# Minibinder design against a Thermococcus CBS domain-containing protein

The target is a CBS domain-containing protein from Thermococcus.

Target sequence: MSRDRPPKERPKLNILKLSKMPIRLVMEKNFLRLSPDDKIEKLIKELEHQTCAVVTDDDGKLLGLISIDEIINLVIPPSDYILVGLDAIKEAHFDWDRPVSDIMNPRPIILSPNDSLGYALEMMLETGIKQFPVVDKKKTVLGTFSAQSIVRILRVFVR

Starting minibinder sequence: SRPLTPDERDHAINIIEHAVANLERNIRALAAARRAGIGDGDYLGRLLMRYIRRNVEFIRRDARRAGDLSPALARRIERAFREAERALN

Predicted structure:
């Protein structure tokens, strides 16, 4: 048995301290932002590396959110929570020139920058929502919080 | 605690609506798992049952806090809770 490898140094995971961390410290500030009149073509081209896009007015105020769920709805429109089979696909019509405002979720669940990580995680668990805009009291979009944000946090403790 | 503003109440209702949809999906997932032979003794079955119990408790708590729910939402919650009870028994 060898004892010549030094132990890996990892910060200790403290769930209570982590859960109290404000979202502003972990949110993604480099988020994809679109105007409501931007076309679906632009959304698809630019969303390749992000998990969501935020739709804002000219002042940066939140108008809606586009996540993978909204894009899936273009291909397979929802019906009563169960959308199965080829019937939905055969009726899908892609119009790349549609404005993103036609497909966005105009009432996303939002987070405040001072909401705790624990609150954000509870929202994910209990609603099934995986992407959230982070907005201030004036509804100005400051960032996004997503499942990818959790992965970034956890990487600190793997190393 | 102080009463919710209209915007806060609307947001709370939005959260409840998503939580109910999530509960409905978890109930269907458990039913699908059972049809596939994944029983209540299996980890996935136990996990789905735990999620369903937590969803019910969350919705009940948040519905109490939000106050006056629309009749349609209240009926949807009641149906989902009955389905959850049947699924957990």
């Amino acid at each position: 048995m060898s004892r010549d490898r030094p132990p890996k140094e990892r910060p200790k995971l403290n769930i209570l301290k982590l859960s109290k961390m404000p979202i502003r410290l972990v949110m993604e500030k480099n988020f994809l932002r679109l105007s409501p009149d931007d076309k679906i073509e632009k959304l698809i081209k630019e969303l390749e590396h992000q998990t969501c896009a935020v739709v804002t007015d000219d002042d940066g105020k939140l108008l809606g959110l586009i996540s993978i769920d909204e894009i899936i709805n273009l291909v397979i429109p929802p019906s009563d929570y169960i959308l199965v089979g080829l019937d939905a696909i055969k009726e899908a019509h892609f119009d790349w020139d549609r404005p993103v405002s036609d497909i966005m979720n105009p009432r996303p669940i939002i987070l405040s920058p001072n909401d705790s990580l624990g609150y954000a995680l509870e929202m994910m668990l209990e609603t099934g929502i995986k992407q959230f805009p982070v907005v201030d009291k004036k509804k100005t979009v400051l960032g996004t919080f997503s499942a990818q944000s959790i992965v970034r946090i956890l990487r600190v403790f793997v190393r | 605690s102080r009463p919710l503003t209209p915007d806060e109440r609307d947001h709370a209702i939005n959260i409840i609506e998503h939580a109910v949809a999530n509960l409905e999906r978890n109930i269907r997932a458990l039913a699908a798992a059972r049809r596939a032979g994944i029983g209540d003794g299996d980890y996935l079955g136990r996990l789905l049952m735990r999620y369903i119990r937590r969803n019910v408790e969350f919705i009940r708590r948040d519905a109490r806090r939000a106050g006056d729910l629309s009749p349609a939402l209240a009926r949807r919650i009641e149906r989902a809770f009955r389905e959850a009870e049947r699924a957990l028994n």

All structures and outcomes here are computed rather than measured, so every statement about binding is a prediction from a modeled interface.

## Around target Glu126 and Thr127

Trial 1 applies Ala19Ser + Arg25His + Arg54Asp to the binder and scores below the starting design. Ser19 gains a hydrogen bond to target Glu126, but His25 loses the arginine's bond to the target Thr127 backbone, and Asp54 only grazes target Leu125, against which Arg54 rested. Binder Asn55 also loses its bond to target Glu126, and binder Asp62 moves near that like charge. These costs may outweigh the gains, though no single mutation can be blamed.

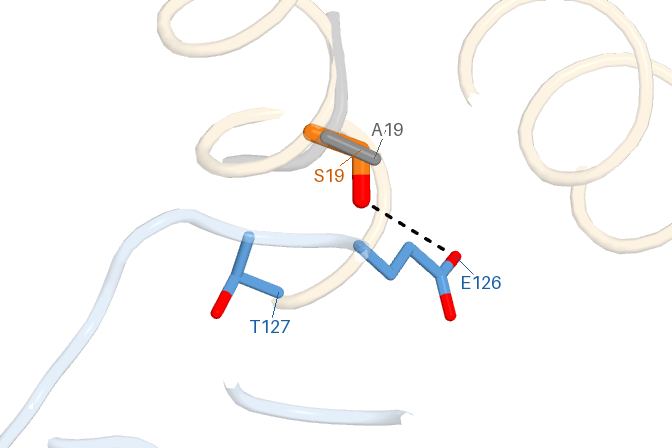
Ala19Ser is shown beside target Glu126 and Thr127, with the old side chain in gray, the new one in orange and target residues in blue. Dashes in these pictures mark polar contacts in a single prediction; a bond that most other predictions lack is treated as absent in the text.

In trial 2, His18Tyr + Arg54His scores about level with the starting design, which remains the current lead. Tyr18 keeps the histidine's packing against target Ile109, Thr127 and Ile129 and adds a hydrogen bond to target Asn105. His54 gives up the contact with target Leu125. A second aromatic ring thus appears to fit at position 18.

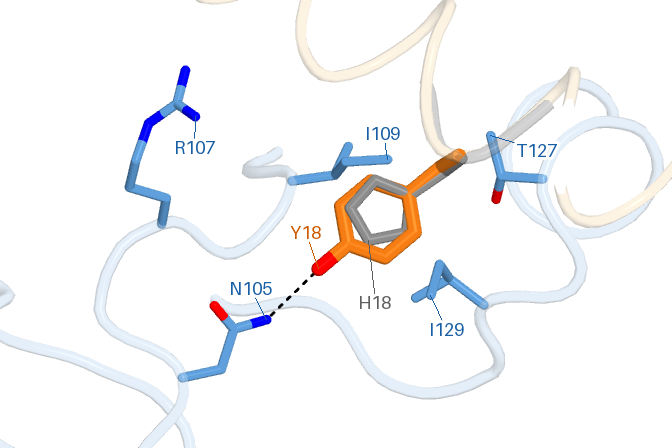
His18Tyr is shown with target Asn105, Ile109, Thr127 and Ile129.

Asn55Asp alone, in trial 3, scores below the current lead. The asparagine's amide donates a hydrogen bond to target Glu126. Aspartate has almost the same shape, but it lacks that donor and brings a negative charge close to the glutamate, so an attraction probably becomes a repulsion.

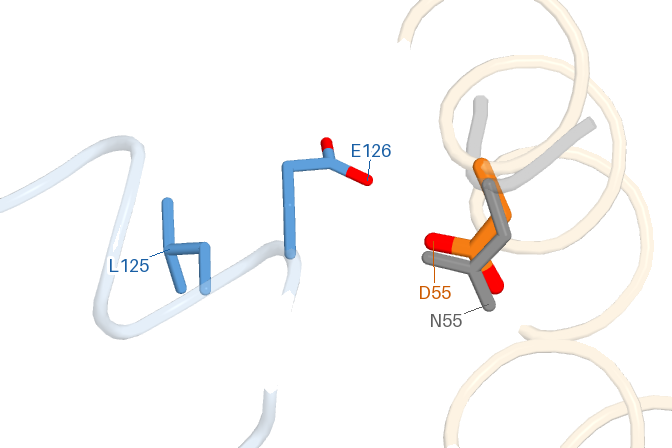
Asn55Asp is shown with target Leu125 and Glu126.

## The edges of the interface

Trial 4, Asp62Glu, scores above the starting design and becomes the current lead. The side chain grows by one methylene and keeps its charge. Neither version holds a steady contact with the target in this comparison, so direct contacts do not explain the gain.

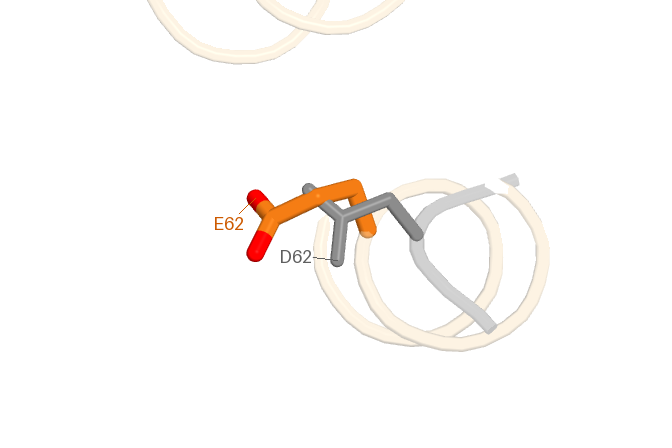
Asp62Glu is shown with no target residue close enough to be drawn.

With His11Gln + Tyr51Lys, trial 5 scores above the current lead, and both mutations are carried forward. Gln11 preserves the histidine's hydrogen bond to the target Ile110 backbone and its packing on target Ile109, but no longer packs against Ile110. Binder Tyr51 lay against target Leu125 in the starting design, yet by now it has no stable contact, and neither does its replacement. The source of the improvement is unclear.

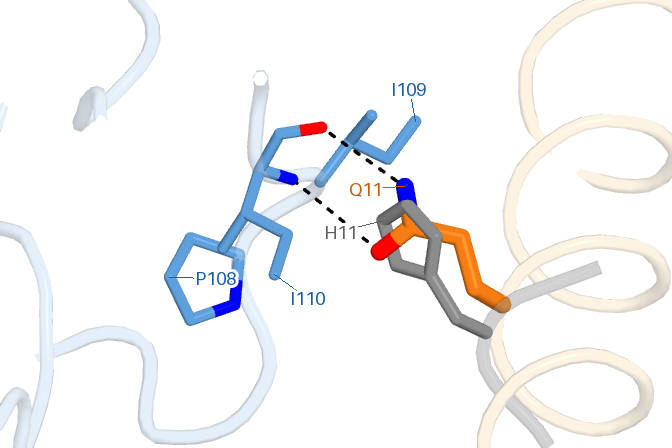
His11Gln is shown with target Pro108, Ile109 and Ile110.

## The target Ile109 patch and positions away from it

Trial 6 combines Ile15Met + His18Ile + Arg54Asn and scores far below the current lead. Met15 retains packing on target Ile109 and Met123 and also reaches Thr127. Ile18, however, touches only target Thr127, whereas the histidine ring also covered Ile109 and Ile129. Asn54 loses the salt bridge that Arg54 makes with target Glu126 in the current lead. Binder Asn14 and Asn22 each lose a bond to the target backbone, and new bonds from binder Glu62 and Arg65 to target Tyr119 evidently do not compensate.

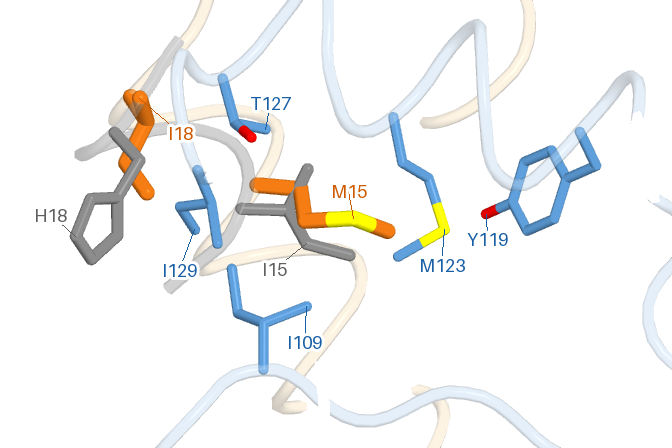
Ile15Met + His18Ile is shown with target Ile109, Met123, Thr127 and Ile129.

Met49Arg + Pro71Glu, in trial 7, scores about the same as the current lead and is not kept. Position 49 lies in the binder's second helix and position 71 in its third. Neither engages the target before or after mutation, which fits the unchanged result.

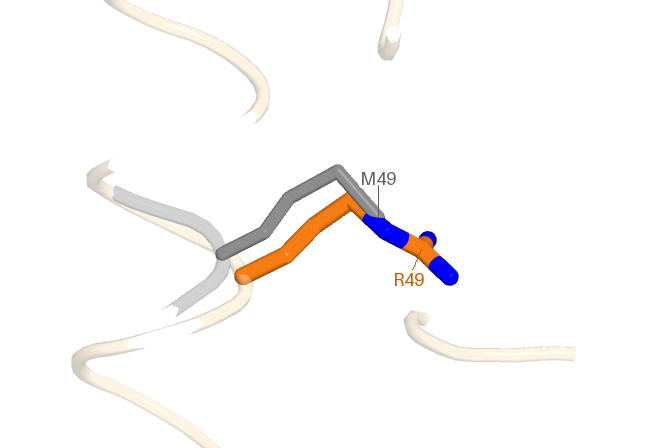
Met49Arg is shown with no target residue within drawing range.

In trial 8, Ile15Arg + Ala19Asp + Arg61Leu scores far below the current lead. The variant has no reliably predicted binding position, so only the old contacts can guide an explanation. Arg15 would put a charge where isoleucine packs on the nonpolar target residues Ile109 and Met123. Asp19 would sit near the like-charged target Glu126, and Leu61 cannot reproduce the arginine's salt bridge to target Glu122. Any of these could contribute.

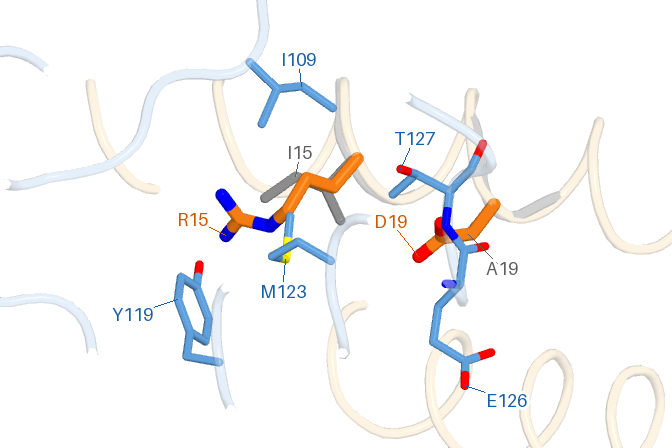
Ile15Arg + Ala19Asp, laid onto the earlier design's pose, is shown with target Ile109, Met123, Glu126 and Thr127.

## The target backbone at Arg107, Ile110 and Glu126

Trial 9, Gln11Met + Asn14Asp + Ala19Asn, also scores far below the current lead. Again the binder cannot be placed with confidence. In the current lead, binder Gln11 and Asn14 hydrogen-bond to the target backbone at Ile110 and Arg107, respectively. Methionine has no amide, and aspartate can accept a hydrogen bond but not donate one, so both anchors may be lost. Asn19 also adds bulk where alanine only brushes target Glu126 and Thr127.

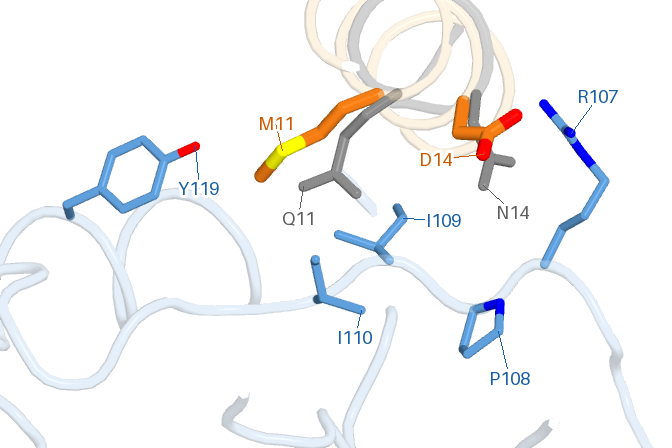
Gln11Met + Asn14Asp, laid onto the earlier design's pose, is shown with target Arg107, Ile109 and Ile110.

Gln11Met + Asn22Thr + Asn55Gln puts trial 10 far below the current lead. Met11 still packs on target Ile109 but lacks the bond to the Ile110 backbone. Thr22 bonds to the target Thr127 backbone, giving up the asparagine's bonds to the Leu125 and Glu126 backbone along with its packing. Gln55 trades the asparagine's hydrogen bonds with target Glu126 for a bond to that residue's backbone. Binder Asp7 also loses its salt bridge to target Lys139. The pattern suggests that polar groups need the right reach as well as the right chemistry.

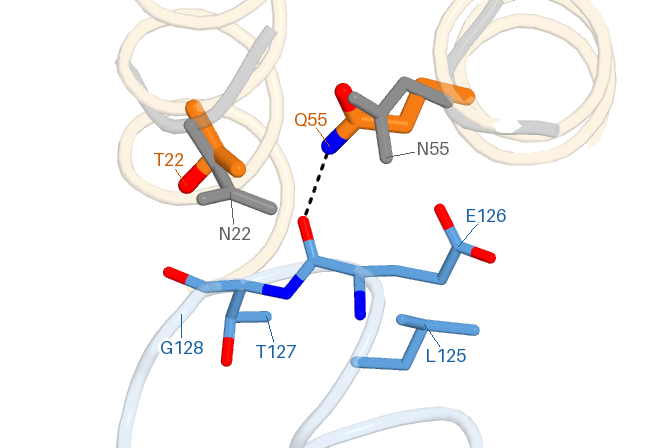
Asn22Thr + Asn55Gln is shown with target Leu125, Glu126 and Thr127.

Trial 11 introduces Pro6Glu + Asn14Thr + His18Lys and scores far below the current lead. Position 6 stays clear of the target. Thr14 rests against target Ile109 but loses the bond to the Arg107 backbone, while Lys18 keeps target Thr127 and Ile129 and releases Ile109. Binder Asn22 also stops packing on target Glu126 and Thr127. Positions 14 and 18 are the likelier causes, though their effects cannot be separated.

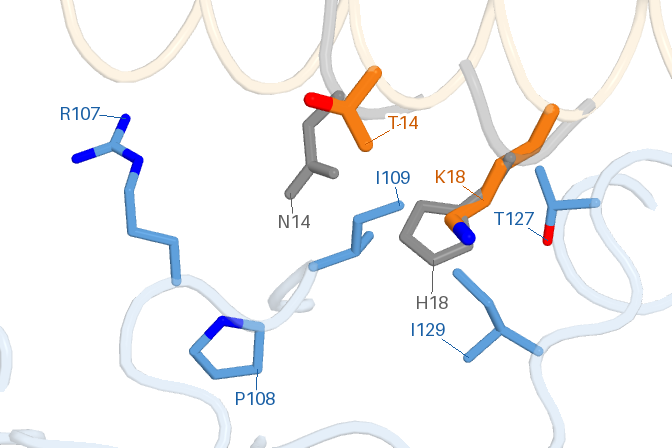
His18Lys + Asn14Thr is shown with target Arg107, Ile109, Thr127 and Ile129.

## The binder's first and second helices

On its own, Met49Arg scores on a par with the current lead in trial 12 and is not retained. As in trial 7, neither side chain makes a lasting target contact. The position appears indifferent to this exchange of a nonpolar residue for a charged one.

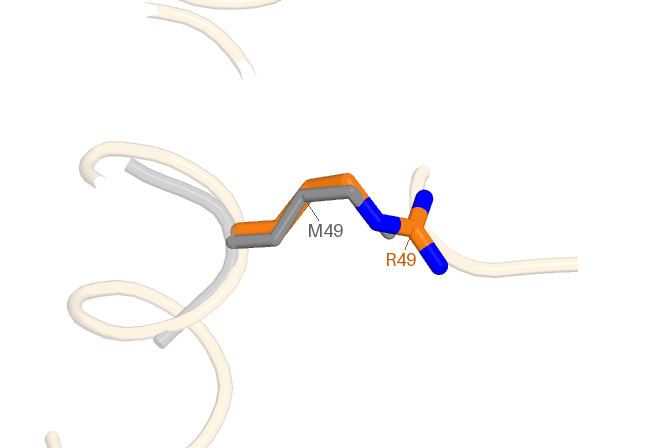
Met49Arg is shown with no target residue near enough to appear.

In trial 13, His18Leu + Asn22Asp + Arg54Tyr scores far below the current lead. Leu18 touches target Thr127 and Ile129 but misses Ile109, as isoleucine and lysine did. Asp22 replaces the asparagine's backbone bonds and packing with a negative charge near target Glu126, and Tyr54 removes the salt bridge to that same glutamate. Together they probably make its surroundings much less favorable. Binder Asn14 also loses its bond to the target Arg107 backbone.

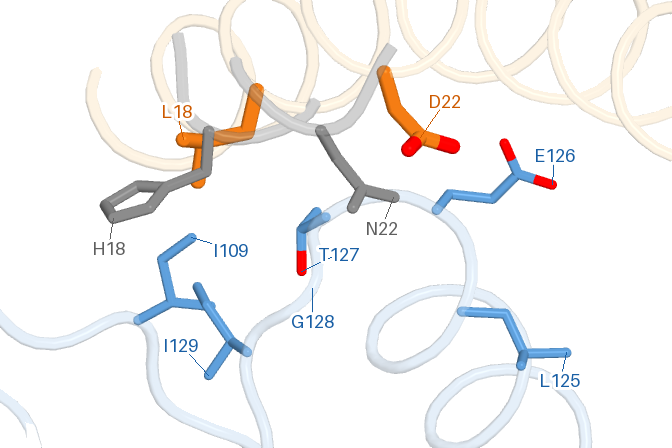
His18Leu + Asn22Asp is shown with target Ile109, Glu126, Thr127 and Ile129.

Trial 14, Gln11Asn + Ala12Leu + Met49Arg, scores above the current lead and replaces it. The shorter Asn11 keeps the bond to the target Ile110 backbone and shifts its packing from Ile109 to Ile110. Leu12 lightly touches target Tyr119, and Arg49 remains out of contact. Nearby, binder Asp10 and Asn14 gain hydrogen bonds to target Arg107, and Asn14 now packs on Ile109, although binder Asn22 loses its bond to the target Leu125 backbone. Since Met49Arg alone made no clear difference, the gain probably comes from position 11, position 12 or both, perhaps through a closer fit along this target loop.

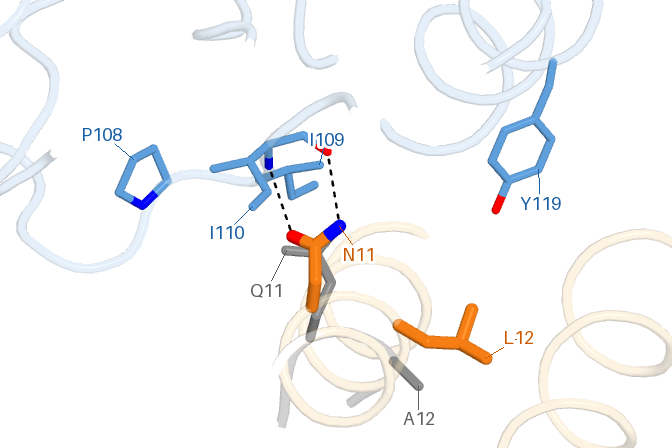
Gln11Asn + Ala12Leu is shown with target Ile109, Ile110 and Tyr119.

## The target helix and its flanking loops

Phe58Gln + Glu62Asp scores far below the current lead in trial 15. The phenylalanine ring lies across target Glu122, Met123 and Glu126, whereas the polar Gln58 reaches only Glu126. In the current lead, binder Glu62 hydrogen-bonds to target Tyr119, and the shorter Asp62 does not. Binder Arg65 also loses its bond to that tyrosine, and bonds to target Arg107 disappear. Both mutations plausibly contribute, since trial 4 already favored glutamate at position 62.

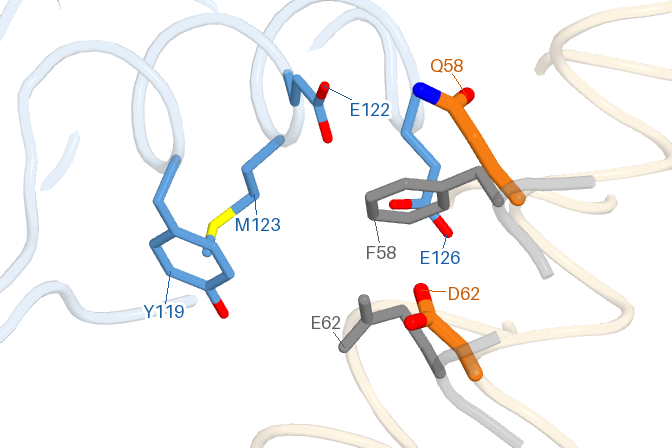
Phe58Gln + Glu62Asp is shown with target Tyr119, Glu122, Met123 and Glu126.

Trial 16, Asn22His, scores roughly even with the current lead, which stays in place. His22 keeps the packing on target Glu126 and Thr127, and its backbone hydrogen bond goes to target Leu125 instead of Glu126. Histidine thus seems able to do both of the asparagine's jobs, unlike the threonine and aspartate of trials 10 and 13.

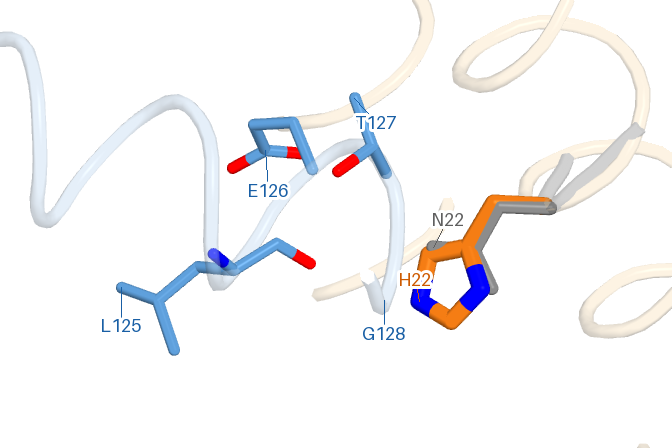
Asn22His is shown with target Leu125, Glu126 and Thr127.

With Asn14Tyr + Arg25Tyr, trial 17 scores far below the current lead. Tyr14 still packs on target Arg107 and Ile109 but makes none of the asparagine's hydrogen bonds to Arg107. Binder Asp10 and Glu17 also lose their salt bridges to that arginine. Arg25 has only a glancing contact with target Thr127 in the current lead, and Tyr25 has no steady one, so disruption around Arg107 is the more likely explanation.

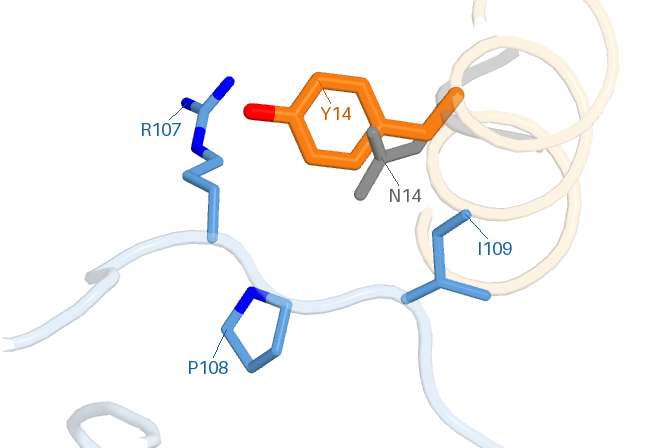
Asn14Tyr is shown with target Arg107, Pro108 and Ile109.

## The resulting design and the target's preferences

The best design overall comes from trial 14. It carries His11Asn + Ala12Leu + Met49Arg + Tyr51Lys + Asp62Glu relative to the starting design, scores far above it and has a confidently predicted interface.

Final sequence: SRPLTPDERDNLINIIEHAVANLERNIRALAAARRAGIGDGDYLGRLLRRKIRRNVEFIRREARRAGDLSPALARRIERAFREAERALN

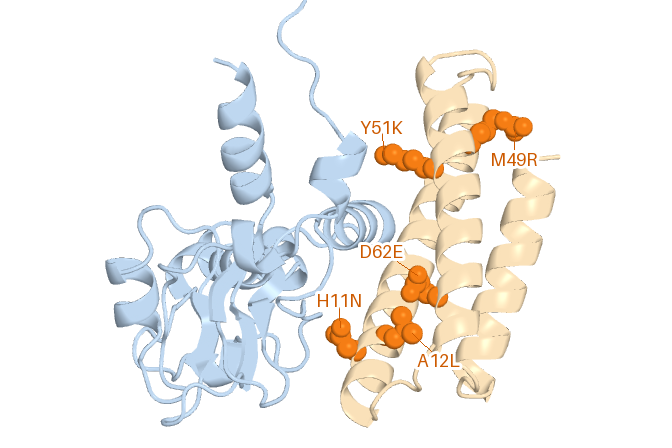
The whole final complex is shown with the target in pale blue, the binder in pale orange and the side chains that differ from the start as orange spheres.

Along the target loop from Arg107 to Ile110, the predictions favor small amides on the binder's first helix. Asn11 bonds to the target Ile110 backbone, as histidine and glutamine also can. Binder Asn14 bonds to target Arg107, with binder Asp10 and Glu17 forming salt bridges to the same residue, while binder Asp7 pairs with target Lys139.

At the center, the predictions favor nonpolar and aromatic packing. Binder Ile15 covers target Ile109 and Met123, and binder Phe58 lies across the target helix. Binder position 18 appears to need a ring, histidine or tyrosine, that spans target Ile109, Thr127 and Ile129.

Around the target's acidic helix, donors and positive charges are favored. Asparagine or histidine at binder position 22 bonds to the target backbone, binder Asn55 and Arg54 engage target Glu126, and binder Arg61 pairs with target Glu122. Binder position 62 does better with glutamate than aspartate, and in the final model it joins binder Arg65 in bonding to target Tyr119.

The clearest thing to avoid is a new negative charge beside target Glu126, which Asn55Asp tests in isolation. The predictions also disfavor a charge at binder position 15, loss of the ring at 18 or 58, and side chains at 11 or 14 that give up the bonds to the target backbone, although that evidence comes from combined mutations.